# Fitting a minibinder to chicken glutathione S-transferase

The target site, on the C-terminal domain of glutathione S-transferase from Gallus gallus, poses a problem of mixed chemistry: acidic, basic and hydrophobic side chains lie close together on its helices and loops. A 66-residue minibinder must meet this surface while paying for any polar group it removes from water. All structures and outcomes here are computed predictions, and none comes from an assay.

Target sequence: DLKERALIDMYVEGLADLYELIMMNVVQPADKKEEHLANALDKAANRYFPVFEKVLKDHGHDFLVGNKLSRADVHLLETILAVEESKPDALAKFPLLQSFKARTSNIPNIKKFLQPGSQRKPRL

Starting binder: NLKKKAPILIEIILHYYKMALIVIREIGDDEESKEEVKETKKSARRRVKRTIKFFAKLEKEEEEKQ

Structure prediction before any mutation:
Amino acid sequence: DLKERALIDMYVEGLADLYELIMMNVVQPADKKEEHLANALDKAANRYFPVFEKVLKDHGHDFLVGNKLSRADVHLLETILAVEESKPDALAKFPLLQSFKARTSNIPNIKKFLQPGSQRKPRL
Amino acid sequence: NLKKKAPILIEIILHYYKMALIVIREIGDDEESKEEVKETKKSARRRVKRTIKFFAKLEKEEEEKQ
Repeated sequence: DLKERALIDMYVEGLADLYELIMMNVVQPADKKEEHLANALDKAANRYFPVFEKVLKDHGHDFLVGNKLSRADVHLLETILAVEESKPDALAKFPLLQSFKARTSNIPNIKKFLQPGSQRKPRL
Repeated sequence: NLKKKAPILIEIILHYYKMALIVIREIGDDEESKEEVKETKKSARRRVKRTIKFFAKLEKEEEEKQ
């Protein structure tokens, strides 16, 4: 349980790092936005997603930690969706992440949250 | 403008964690779910503090160039 908490925290912090990197594009100067987004997407594809694909492959379970849903899974789903807004084919090389996305998106409470008009996409 | 960028990024960070909090609370209210909520809030506060410190450092460096 303590080991699982440490893994969950580590995964959440890594996913938050990636999400923040992507969203920092909002504050980039106009002439730097394309380069910044390309760099963020490259890290998603070549550093972050391979790690989470391997995590799922190594234990063969449906969730990142403890064979049950945790905040790490919620953050992974949200980060995947954020990446796909800019790169729709982002998961092409990651079949386990594709299955993870489909499976997690169909959990009833998460599916409800993902529907249009939910609290997920408030306008700033 | 550095002063405008910090609030924008902080709002984005807080929104990311708000989405996680909403989902976690809807899944359940057992002790494990309550711990997940607590850790999510802790992570959010840590990142907000880091962002504030980062932009404060940049603003100070810009002033020293003047």

Every substitution is in the binder. Each trial is compared with the reference, meaning the best design so far.

## 1. K18P and E26K

Is the variant with K18P and E26K predicted to bind more strongly?

Prediction: No, it appears to bind far more weakly. In helix 1 of the reference, K18 grazes target Q119, while E26 rests against target N109 and makes a backbone hydrogen bond to it. The variant cannot be placed reliably. Proline may disrupt the helix, but its effect cannot be separated from the charge reversal.

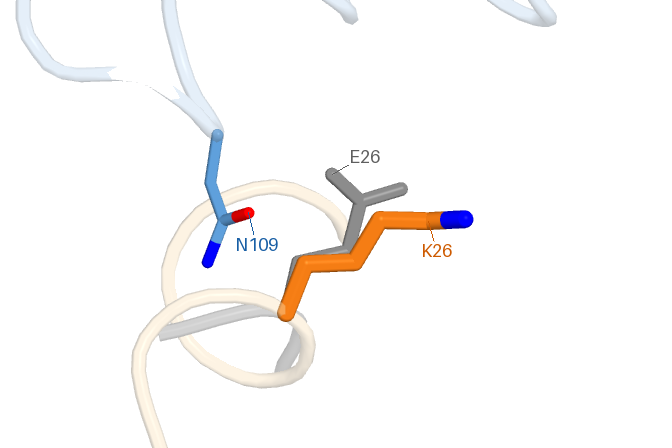
E26K beside target N109, with the old side chain gray, the new one orange and target residues blue. Here and below, any dashes link polar atoms that lie close in one sampled model; a bond that most other predictions lack is treated as absent in the text.

## 2. R47E

True or false: R47E would cost the binder some predicted binding.

Prediction: True, much is lost. From helix 2, R47 forms salt bridges with target E13, D17 and E20 and hydrogen bonds to the E13 backbone. With glutamate, no dependable binding arrangement emerges, probably because this acidic patch repels another negative charge.

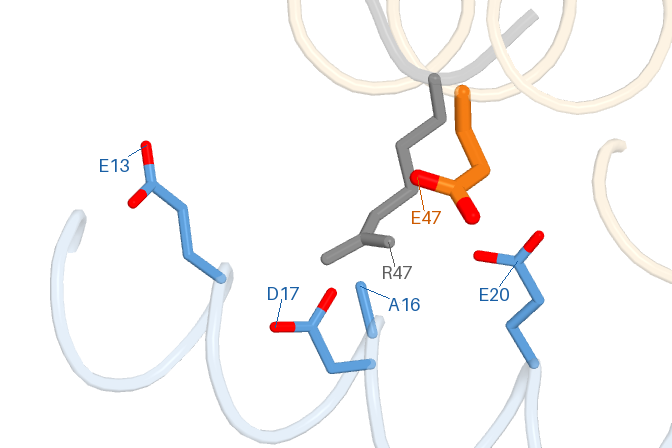
R47E with target E13, A16, D17 and E20.

## 3. E32R

Does E32R hurt modelled binding?

Prediction: No, binding is essentially unchanged, and the reference stays. Helix 2 loses its salt bridge to target K68. Arginine lies against that lysine despite their like charges and hydrogen bonds to the backbone of target L69, which may compensate.

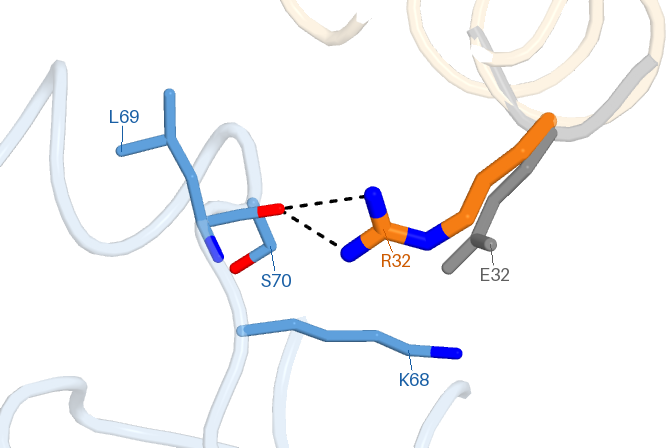
E32R with target K68, L69 and S70.

## 4. I27Q

Is the I27Q variant expected to be a stronger binder?

Prediction: Yes, stronger, and it becomes the reference. In helix 1, isoleucine presses against target L69, whereas glutamine only brushes target L69 and N109. Binder E26 also loses its backbone hydrogen bond to N109. The contacts do not explain the gain, though a polar amide may suit a partly exposed position.

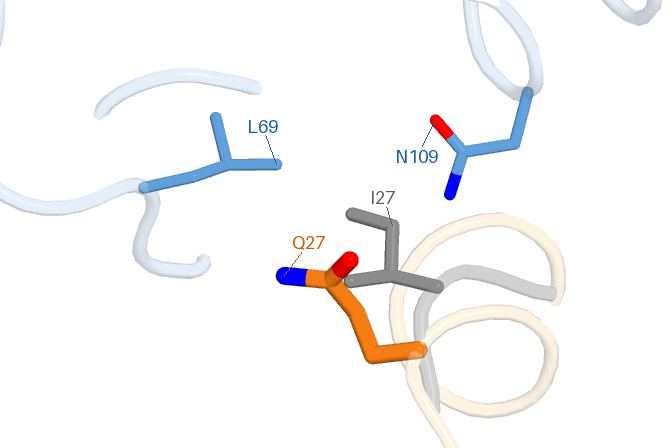
I27Q with target L69 and N109.

## 5. V23L

With V23L, would the modelled binder hold the target more firmly?

Prediction: No, less firmly. Leucine keeps valine's contacts with target V74 and I110 and adds F113, but loses a backbone hydrogen bond to target N109. Farther along helix 1, binder K5, L9 and H15 also lose contacts, suggesting that the larger side chain shifts the helix.

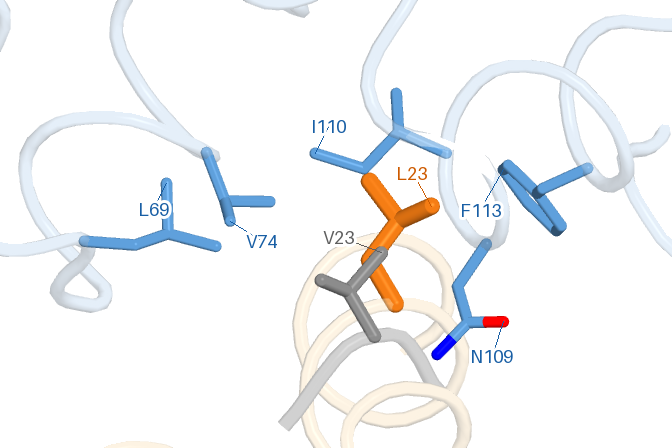
V23L with target V74, N109, I110 and F113.

## 6. M19F

If built, would the M19F variant be expected to beat the reference at binding?

Prediction: Probably not; they would be even, so methionine stays. In helix 1, M19 nestles among target V74, E78 and F113. Phenylalanine keeps these neighbours and reaches target L114, so this largely hydrophobic patch seems to accept either bulky side chain.

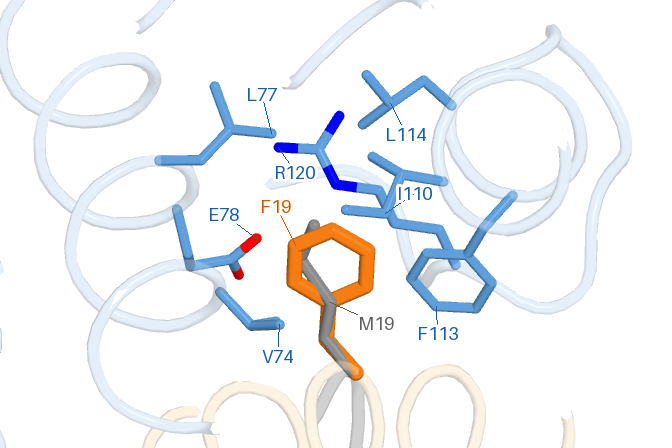
M19F with target V74, E78, F113 and L114.

## 7. E11D

Is the E11D variant predicted to bind more strongly?

Prediction: No, it appears comparable and is not kept. Neither acid makes lasting contact with the target from this helix 1 position, which probably explains why shortening the side chain matters little.

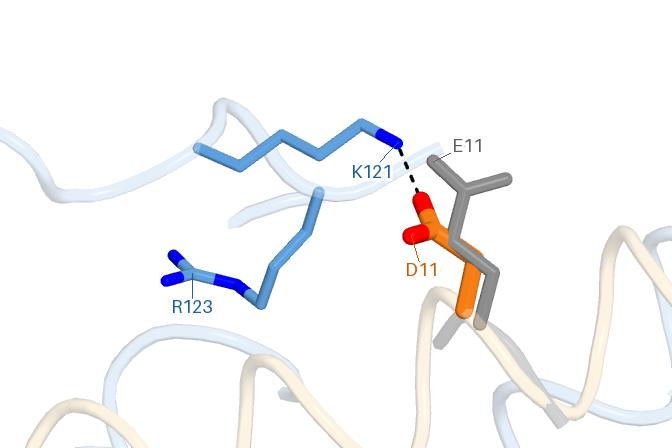
E11D with target K121 and R123.

## 8. Y16F

True or false: Y16F would reduce predicted binding.

Prediction: True, some binding is lost. From helix 1, Y16 sits among target A16, Y19, H75 and E78, hydrogen bonding to target T79 and the backbones of L15 and H75. Phenylalanine preserves the packing but loses those bonds, which points to the value of the tyrosine hydroxyl.

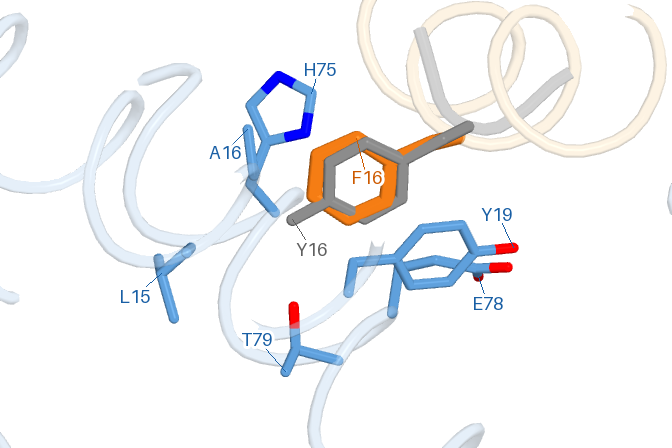
Y16F with target L15, A16, Y19, H75, E78 and T79.

## 9. E36W

Does E36W hurt computed binding?

Prediction: Yes, it hurts. In helix 2, E36 lies against target S70 and R71, forming a salt bridge with R71 and a hydrogen bond to its backbone. Tryptophan extends the packing to target L69 but loses both polar interactions, and binder I24 loses contact with R71. Bulk seems a poor substitute here.

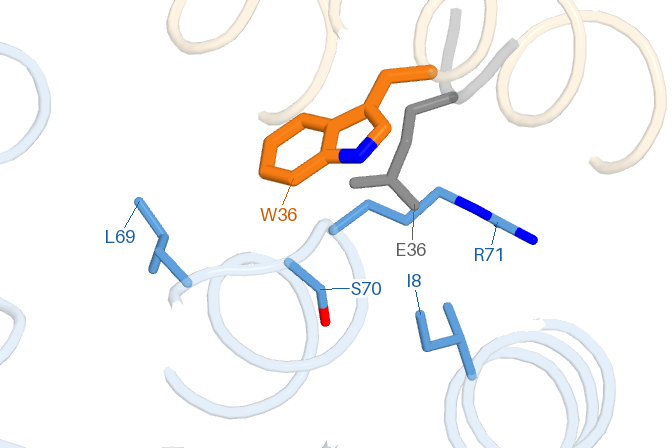
E36W with target L69, S70 and R71.

## 10. Q27I and E39K

Do Q27I and E39K together make a stronger predicted binder?

Prediction: No, a weaker one. On helix 2, lysine replaces a like-charge encounter with target D9 by a salt bridge, but brings positive charge near target R71. Binder E35 loses its bridge to target R5, and binder E36 its bond to the R71 backbone. The restored isoleucine only skims target L69 and undoes an earlier gain, so lysine's own effect remains uncertain.

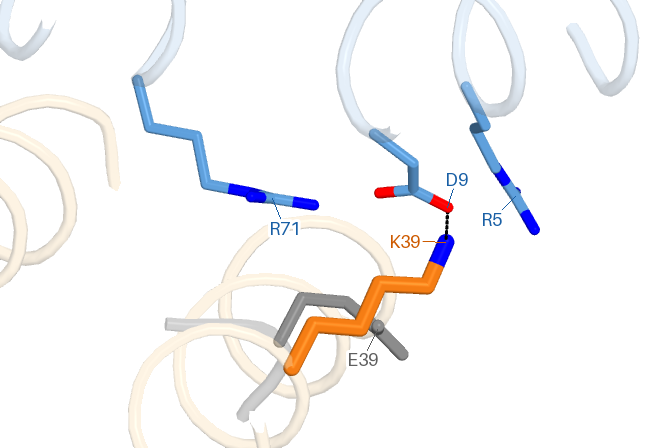
E39K with target R5, D9 and R71.

## 11. A20F and R50H

Given A20F and R50H, would the modelled binder hold on more firmly?

Prediction: No, far less firmly. In the reference, A20 on helix 1 fits against target H75, and R50 on helix 2 pairs with target D17 and E20. The variant yields no trustworthy complex. Phenylalanine may crowd the interface and mostly neutral histidine may forfeit the salt bridges; either or both could be responsible.

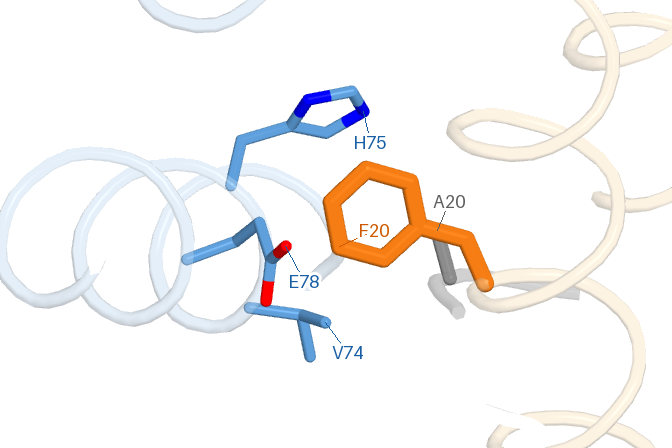
A20F with target V74, H75 and E78.

## 12. Y16M

Assuming the Y16M variant were built, would its expected binding beat the reference?

Prediction: Probably not; it would fall short. Methionine still touches target A16, Y19 and H75, but gives up target E78 and tyrosine's hydrogen bonds. As with phenylalanine, hydrophobic contact alone seems insufficient in this partly polar pocket.

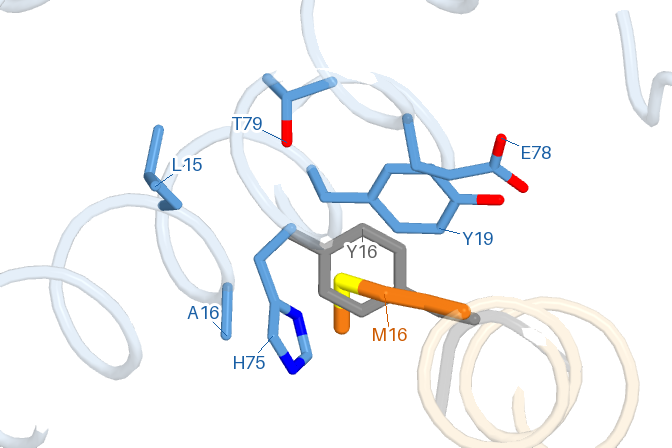
Y16M with target A16, Y19, H75, E78 and T79.

## 13. Q27E

Is the Q27E variant predicted to bind more strongly?

Prediction: No, it appears to bind more weakly. Glutamate settles against target L69 and hydrogen bonds to target N109, both of which glutamine only grazes, so the contacts do not account for the loss. One possibility is the cost of partly removing a charge from water.

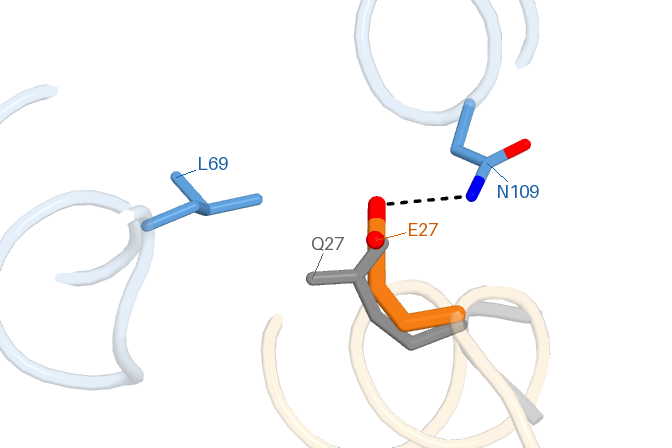
Q27E with target L69 and N109.

## 14. M19G

True or false: M19G would cost some computed binding.

Prediction: True, binding falls. Glycine scarcely reaches target V74 and F113 and loses methionine's contact with target E78. Since phenylalanine is tolerated, the likely problem is unfilled space, perhaps compounded by glycine's tendency to loosen helices.

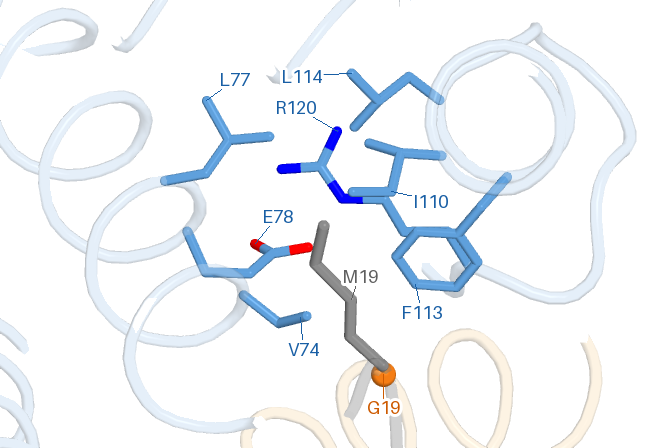
M19G with target V74, E78 and F113.

## 15. E36Q

Does E36Q hurt predicted binding?

Prediction: No, it helps, and it joins I27Q in the reference. Glutamine gives up the salt bridge to target R71 but keeps the bond to its backbone and the fit against target S70 and R71. Together with the tryptophan result, this suggests that shape and hydrogen bonding matter more than charge. A neutral amide may also be easier to bury.

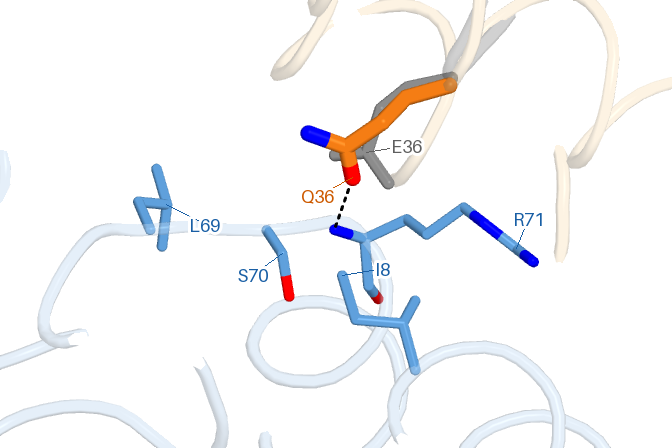
E36Q with target L69, S70 and R71.

## 16. I22A

Is the I22A variant expected to be a stronger binder?

Prediction: No, it binds about as well, and isoleucine stays. Both side chains touch target F113 from helix 1. Elsewhere, binder E26 gains a salt bridge to target K112 while binder V23 and T51 lose hydrogen bonds, changes that may cancel.

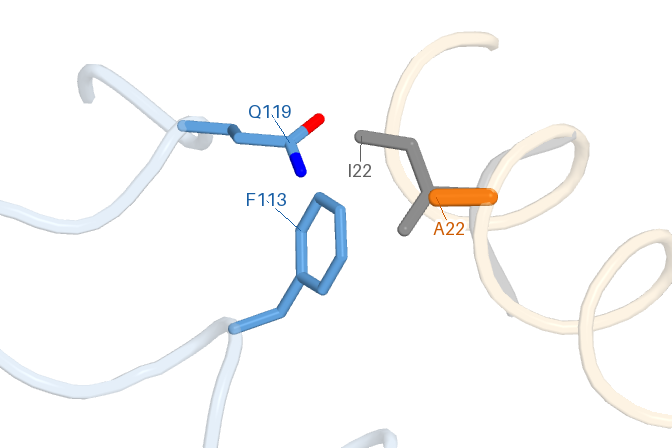
I22A with target F113 and Q119.

## 17. I12G and I24M

With I12G and I24M, would the modelled binder hold the target more firmly?

Prediction: Yes, more firmly, and both helix 1 substitutions are kept. Position 12 trades packing against target Y19, M23 and V26 for a backbone hydrogen bond to Y19. Methionine at 24 retains contact with target S70 and R71 and adds L69. Glycine may allow a closer approach while methionine reaches farther, but neither is tested alone.

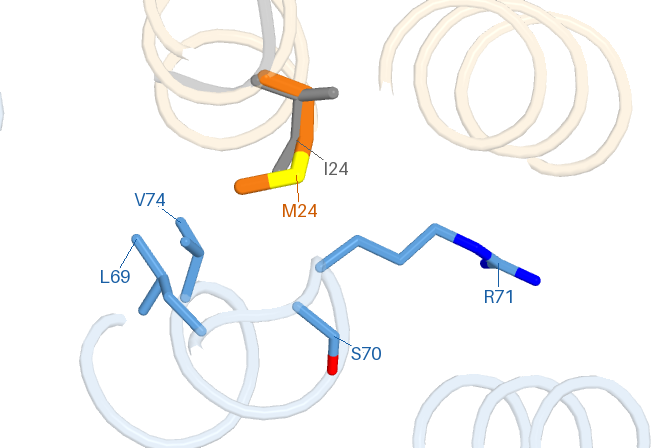
I24M with target L69, S70, R71 and V74.

## What the target asks of a binder

The best design carries I12G, I24M, I27Q and E36Q. It is predicted to bind far better than the starting binder, and its interface is modelled with confidence.

Final binder: NLKKKAPILIEGILHYYKMALIVMREQGDDEESKEQVKETKKSARRRVKRTIKFFAKLEKEEEEKQ

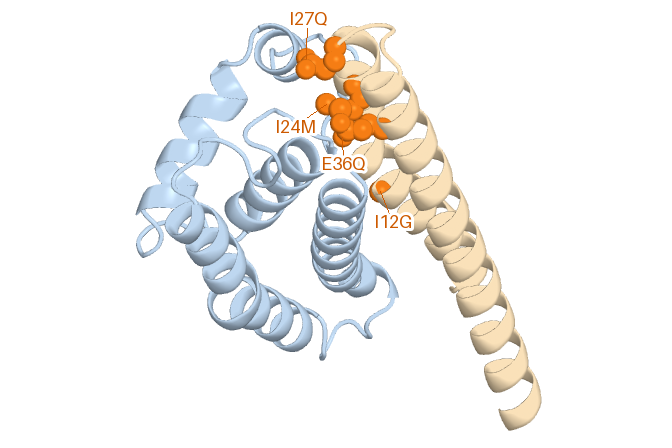
The final complex, with the target pale blue, the binder pale orange and side chains that differ from the start as orange spheres.

On binder helix 1, the predictions favor tyrosine at 16, packing and hydrogen bonding around target H75 and T79, and a bulky hydrophobic residue at 19, against target V74 and F113. They prefer valine to leucine at 23, and neutral glutamine to isoleucine or glutamate at 27. Glycine at 12 and methionine at 24 are favored as a pair.

On helix 2, they favor arginine at 47, facing target E13, D17 and E20, with binder R46 and R50 pairing with the same acidic patch. At 36 they favor glutamine, bonded to the backbone of target R71.

Binder positions 11, 22 and 32 tolerate the substitutions tried. The predictions argue against an acid at 47, loss of the hydroxyl at 16, glycine at 19 and tryptophan at 36. Proline at 18 and a large ring at 20 are also suspect, although each is tested only alongside another substitution.